Recognition of a Streptomyces phosphopantetheine-binding protein by an antibody Fv

The target was a phosphopantetheine-binding protein from Streptomyces, possibly a single domain of it: MPRALDTASLEQAVAEIWCDILDLPVTKPSEDFMASGGDSIQLLRLISRVKSEFGTELSLVEFLKEPTVESVVAAIAAQS

The starting design was an antibody Fv: VH: EVQLVESGGGLVQPGGSLRLSCAASGYTFTSNRVHWVRQAPGKGLEWVGYNDLNLGKSNYNEKFKGRFTISSDKSKNTAYLQMNSLRAEDTAVYYCSRRDSDTGKRYWGQGTLVTVSS VL: DIQMTQSPSSLSASVGDRVTITCRASQAISYNLAWYQQKPGKAPKLLIYSASKLQTGVPSRFSGSGSGTDFTLTISSLQPEDFATYYCQERGEYGWTFGQGTKVEIK

Binder residues are prefixed H: (heavy) or L: (light) and numbered sequentially along each chain; unprefixed residues are the target's. All structures and binding outcomes were computed, not measured.

The site spanned helices and loops. An acidic stretch containing Glu16, Asp20 and Asp23 led into nonpolar Leu24 and Pro25, while Gly37, Asp39, Gln42 and Arg45 formed another patch. Initially, H:Arg99 formed a salt bridge with Asp20, H:Arg106 and L:Arg91 with Asp23, and H:Asp102 with Arg45. H:Asn32 hydrogen-bonded to Asp39 and the Gly37 backbone.

The first candidate changed H:leucine 55 to isoleucine, H:arginine 106 to proline and L:arginine 91 to histidine. Predicted affinity fell far below that of the starting design. No reliable complex emerged. H:Leu55 had rested on Gly37, but removing both positive partners of Asp23 seemed the likelier cause.

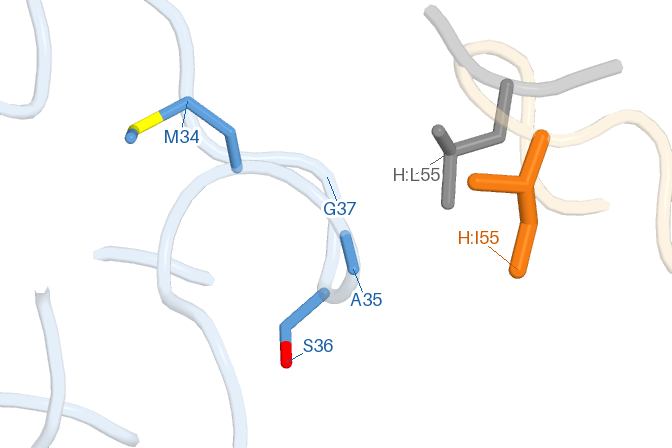
H:leucine 55 to isoleucine, overlaid on the earlier pose near Ser36 and Gly37, with the old side chain gray, the new orange and target residues blue. The close-ups each come from a single predicted structure, whose polar contacts are dashed; the text goes by what most predictions agree on, which may be fewer bonds.

The next combined H:aspartate 102 to threonine, H:arginine 106 to alanine, L:glycine 92 to serine and L:glutamate 93 to phenylalanine, and was predicted to impair binding severely. Its placement was uncertain. The original light-chain residues had made little contact, whereas the heavy-chain replacements removed the charges paired with Arg45 and Asp23.

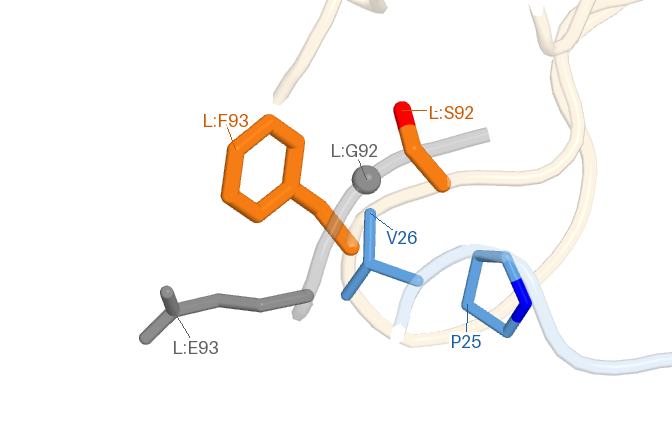
L:glutamate 93 to phenylalanine and L:glycine 92 to serine, near Pro25 and Val26.

In the model, changing H:asparagine 32 to tyrosine, H:arginine 33 to leucine, H:aspartate 100 to valine and H:arginine 106 to aspartate left the binder much worse at binding. It found no dependable orientation. An acid now replaced the partner of Asp23, inviting repulsion, and tyrosine was probably too large to reproduce the hydrogen bonds of H:Asn32.

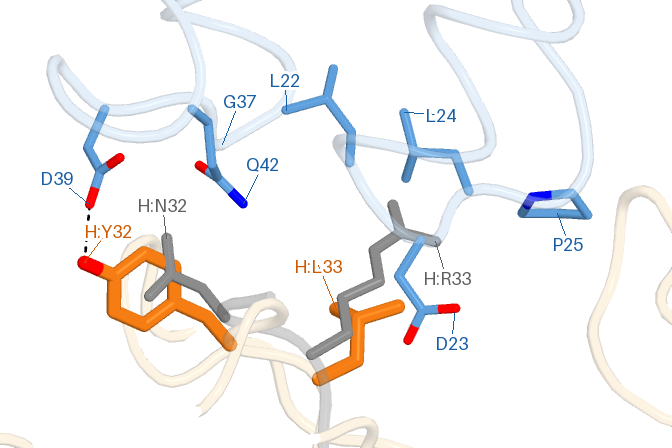
H:asparagine 32 to tyrosine and H:arginine 33 to leucine, near Leu24, Gly37 and Asp39.

With H:threonine 30 to lysine, H:serine 31 to tyrosine and H:asparagine 32 to tyrosine, the target was expected to find a far looser partner. Again the complex was unresolved. Small polar residues had grazed Ile21 through Asp23 and Gln42, or bonded to Gly37 and Asp39, so bulkier ones may have crowded this surface.

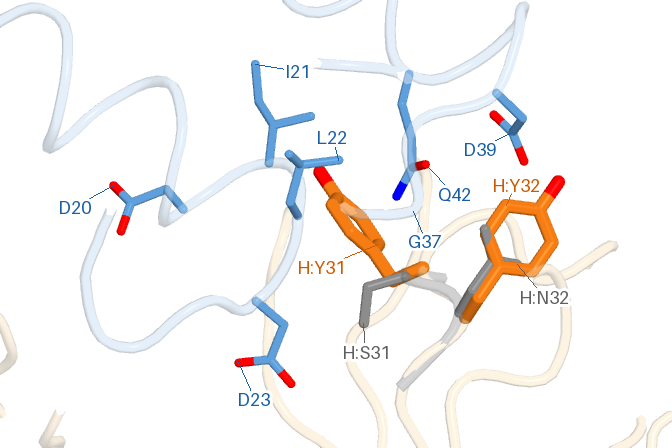
H:serine 31 to tyrosine and H:asparagine 32 to tyrosine, overlaid on the earlier pose near Leu22, Gly37 and Asp39.

For H:aspartate 52 to tryptophan with H:arginine 106 to serine, computed affinity declined steeply. No trustworthy arrangement appeared. A large ring replaced a residue that had only brushed Ser36 and Gly37, and serine could not supply the salt bridge to Asp23; either could have been responsible.

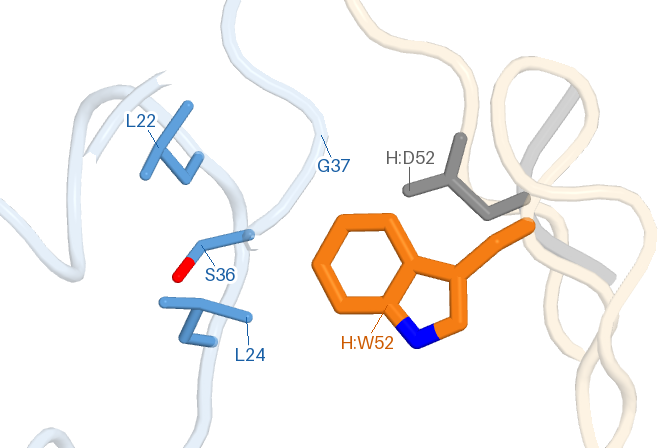
H:aspartate 52 to tryptophan, overlaid on the earlier pose near Ser36 and Gly37.

Another candidate paired H:threonine 30 to serine with L:tryptophan 96 to phenylalanine, and was predicted to improve binding greatly. The tryptophan had made no consistent contact, but phenylalanine packed against Leu24 and Pro25, suggesting that the smaller ring fitted this nonpolar patch. H:Ser30 remained peripheral. The binder shifted, giving up hydrogen bonds from H:Asn32 and H:Asn54 while H:Arg33 and H:His35 gained bonds to the target backbone. Both replacements were carried forward.

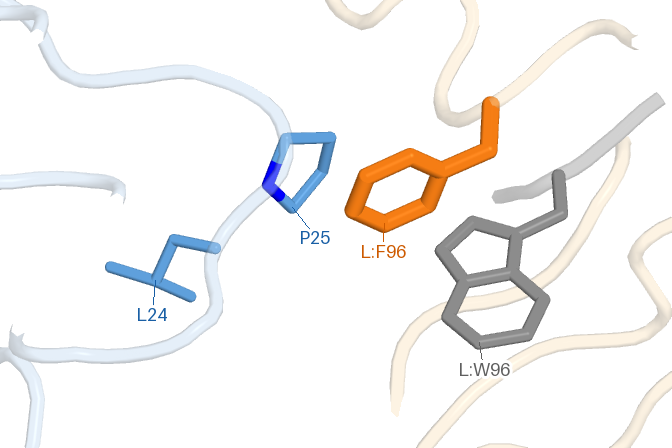
L:tryptophan 96 to phenylalanine, beside Leu24 and Pro25.

Changing H:histidine 35 to asparagine, H:aspartate 52 to leucine, L:asparagine 32 to tyrosine and L:lysine 53 to asparagine appeared in the model to leave binding much weaker than in the best design so far. H:His35 had hydrogen-bonded to the backbone and side chain of Asp23, which the shorter asparagine scarcely reached. A salt bridge from L:Lys53 to Glu53 vanished, and H:Tyr50 left Leu24 and Pro25 as the binder moved. New contacts from L:Tyr32 to Ala15, Glu16 and Cys19, and from H:Leu52 to Gly37, apparently did not compensate.

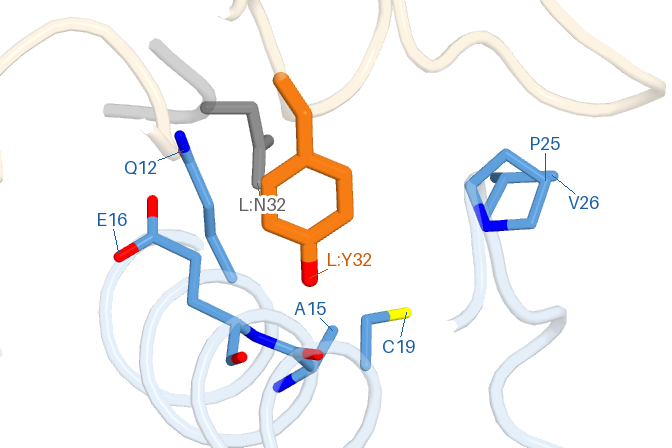
L:asparagine 32 to tyrosine, near Ala15, Glu16 and Cys19.

Introducing H:serine 101 to threonine and L:glycine 92 to leucine was expected to give the target a much looser partner. The model could not place it convincingly. The serine had packed on Gln42, and the glycine had formed a backbone-to-backbone hydrogen bond with Pro25. Such close approaches may have left no room for branched side chains.

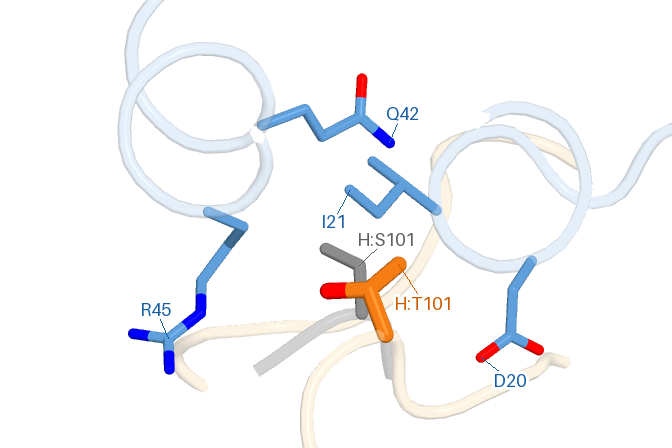
H:serine 101 to threonine, near Ile21, Gln42 and Arg45.

With L:asparagine 32 to histidine and L:tyrosine 49 to histidine, predicted affinity dropped markedly. L:His32 added a hydrogen bond to Glu16, although L:Tyr31 lost one. L:Tyr49, a framework residue, had packed on Asp20, which the smaller histidine only skimmed. That lost packing may have mattered, but the contacts did not fully explain so large a decline.

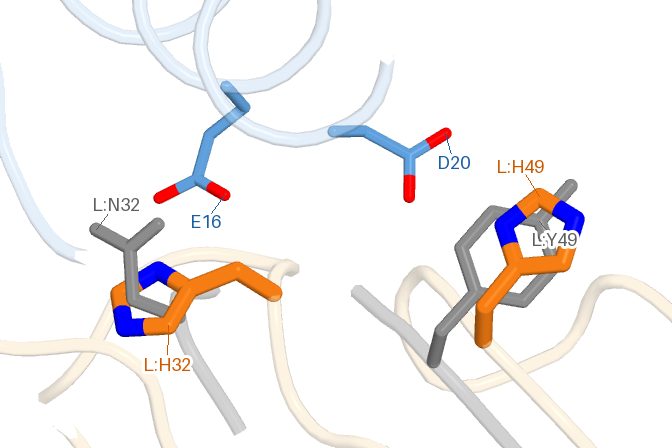
L:asparagine 32 to histidine and L:tyrosine 49 to histidine, near Glu16 and Asp20.

A candidate bearing H:lysine 57 to arginine, H:arginine 99 to lysine and H:glycine 104 to phenylalanine was predicted to improve binding. H:Phe104 packed on Asp20 and Arg45, where glycine had offered nothing; even charged residues have carbon stems on which a ring can rest. H:Lys99 exchanged the salt bridge to Asp20 for a hydrogen bond to its backbone, and H:Arg57 lightly touched Ala35. All three were retained, their separate contributions unknown.

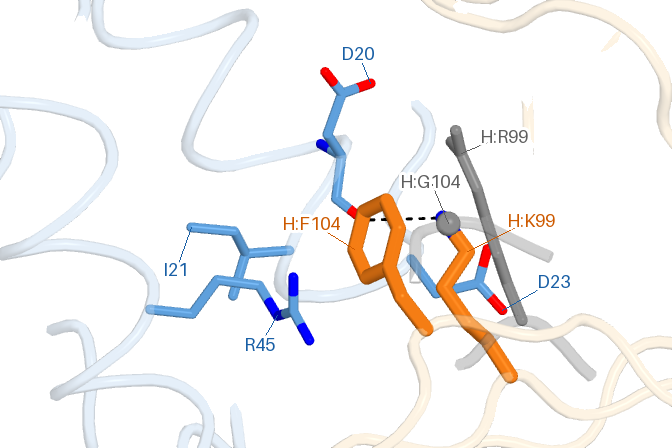
H:arginine 99 to lysine and H:glycine 104 to phenylalanine, near Asp20, Asp23 and Arg45.

In the model, H:tyrosine 50 to glutamine, L:serine 50 to glutamate, L:arginine 91 to serine and L:phenylalanine 96 to leucine together left the binder far worse at binding. Both aromatic contacts with Leu24 and Pro25 disappeared, and the binder shifted. L:Ser91 could not match the arginine's salt bridge to Asp20 or its bond to the Glu16 backbone. L:Glu50 put a negative charge beside Asp20, where serine had hydrogen-bonded. Shape and charge complementarity both seemed to suffer.

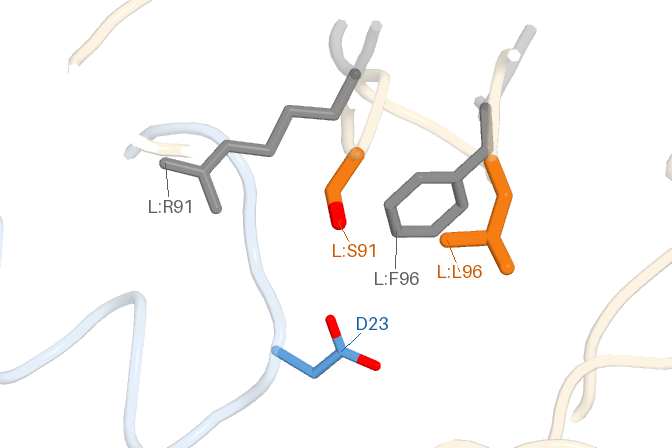
L:arginine 91 to serine and L:phenylalanine 96 to leucine near Asp23, with the old binder overlaid on the new pose.

Given H:phenylalanine 29 to serine, H:arginine 33 to leucine, H:leucine 55 to glycine and L:glutamine 55 to leucine, the target was expected to find a tighter partner. H:Leu33 kept the packing on Leu24 but surrendered the arginine's hydrogen bonds to the Leu22 and Ser36 backbones. H:Gly55 gave up contact with Ser36 and Gly37, and L:Leu55 stayed clear of the target. Meanwhile H:Ser31 gained a bond to the Leu22 backbone and H:Ser30 one to Gln42. Smaller side chains may have let this first heavy-chain loop settle closer. The whole set was carried forward.

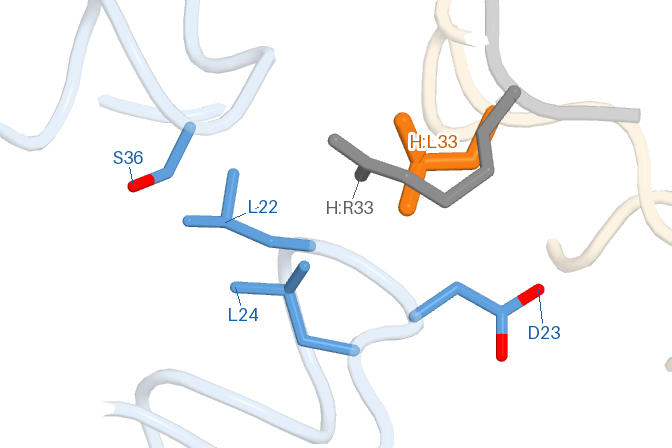
H:arginine 33 to leucine, near Leu22, Leu24 and Ser36.

For H:asparagine 32 to serine, L:tyrosine 31 to leucine and L:asparagine 32 to leucine, computed affinity declined from the best design so far. H:Asn32, by then bonded again to Gly37 and Asp39 as well as Gln42, gave way to a serine apparently too short to reach them well. The neighbouring H:Ser30 and H:Ser31 also lost their bonds. L:Leu32 gained packing on Glu16 and Asp20, while L:Leu31 lay out of contact.

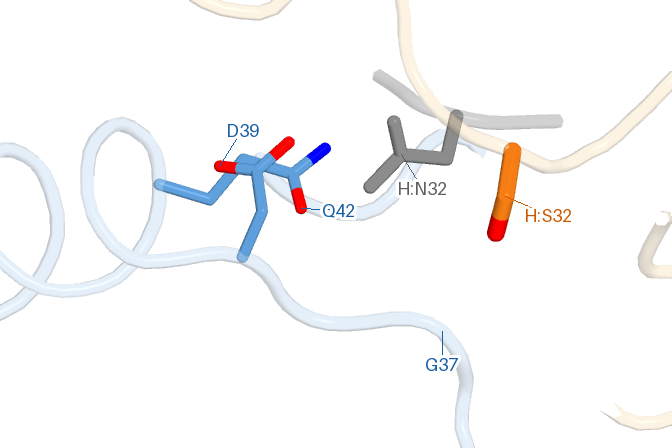
H:asparagine 32 to serine, near Gly37, Asp39 and Gln42.

The pairing of H:serine 31 to valine with H:lysine 99 to arginine was predicted to impair binding. Valine packed on Leu22 and Asp23 but lacked a hydroxyl to bond to the Leu22 backbone. Arginine kept the salt bridge to Asp20 that lysine had by then acquired, but not its backbone hydrogen bond. Charge and packing alone seemed insufficient substitutes.

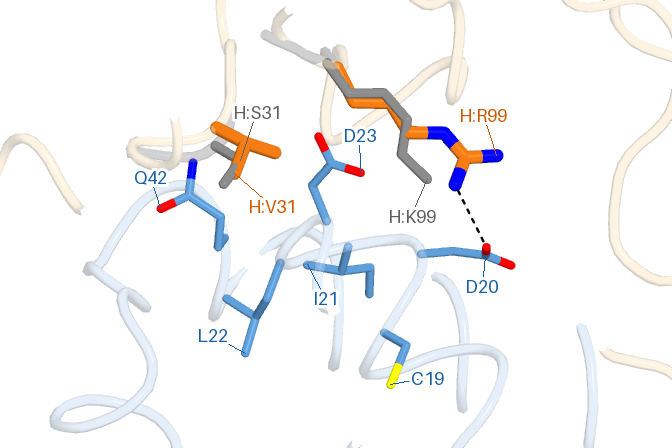
H:lysine 99 to arginine and H:serine 31 to valine, near Asp20, Leu22 and Asp23.

Changing H:lysine 99 to arginine, H:arginine 106 to histidine, L:arginine 91 to lysine and L:phenylalanine 96 to serine left the modelled binder much worse at binding. No credible complex formed. The replacements altered the partners of Asp20 and Asp23 and removed a ring from Pro25. Histidine, usually neutral, was probably a poor substitute opposite Asp23.

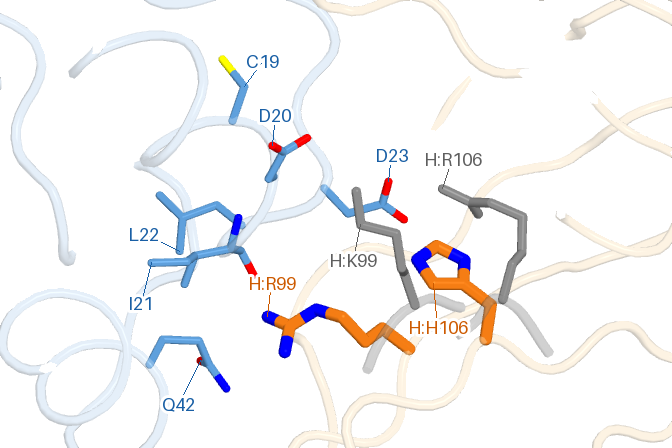
H:lysine 99 to arginine and H:arginine 106 to histidine, overlaid on the earlier pose near Asp20 and Asp23.

With H:threonine 28 to serine and H:serine 31 to arginine, the target was expected to find a far looser partner. H:Thr28 had merely grazed Ile41. H:Arg31 abandoned Leu22 for Gly37 and Gln42, while H:Asn32 lost its bonds to Gly37 and Asp39, and H:Ser30 its bond to Gln42. The long side chain probably displaced its neighbours.

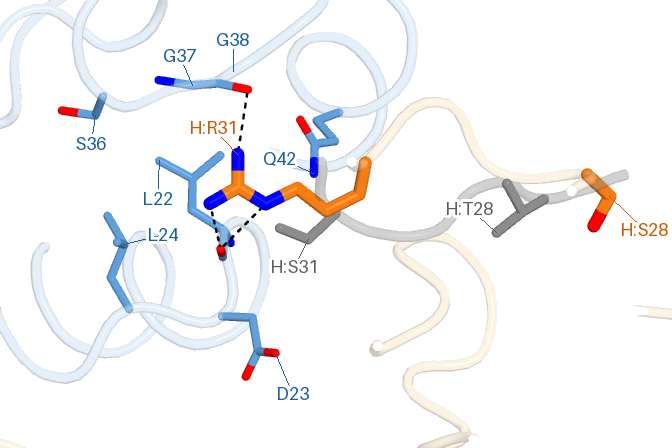
H:serine 31 to arginine and H:threonine 28 to serine, near Leu22, Gly37 and Gln42.

The best design overall was the twelfth candidate, which included the replacements of the sixth and tenth and was predicted to bind far better than the start: VH: EVQLVESGGGLVQPGGSLRLSCAASGYTSSSNLVHWVRQAPGKGLEWVGYNDLNGGRSNYNEKFKGRFTISSDKSKNTAYLQMNSLRAEDTAVYYCSRKDSDTFKRYWGQGTLVTVSS VL: DIQMTQSPSSLSASVGDRVTITCRASQAISYNLAWYQQKPGKAPKLLIYSASKLLTGVPSRFSGSGSGTDFTLTISSLQPEDFATYYCQERGEYGFTFGQGTKVEIK

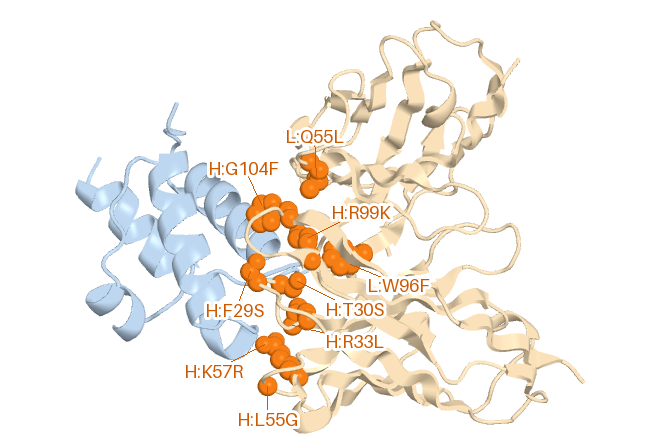
The final complex, with the target pale blue, the binder pale orange and side chains differing from the start as orange spheres.

The predictions favored positive side chains against Asp20 and Asp23, supplied by H:Lys99, H:Arg106 and L:Arg91, with H:His35 hydrogen-bonding to Asp23 and H:Asp102 pairing with Arg45. Every candidate lacking H:Arg106 fared badly, although it was never replaced alone. They also favored nonpolar packing, with H:Leu33 on Leu24, H:Tyr50 and L:Phe96 on Pro25, and L:Tyr49 and H:Phe104 against Asp20. Close approaches suited small residues: H:Ser30, H:Ser31, H:Asn32 and H:Ser101 along Leu22, Gly37, Asp39 and Gln42, and L:Gly92 at Pro25. Because replacements came in groups, these preferences remained inferences, but they argued against adding bulk at those close approaches, placing acids beside Asp20 or Asp23, and stripping the aromatic cover from Pro25.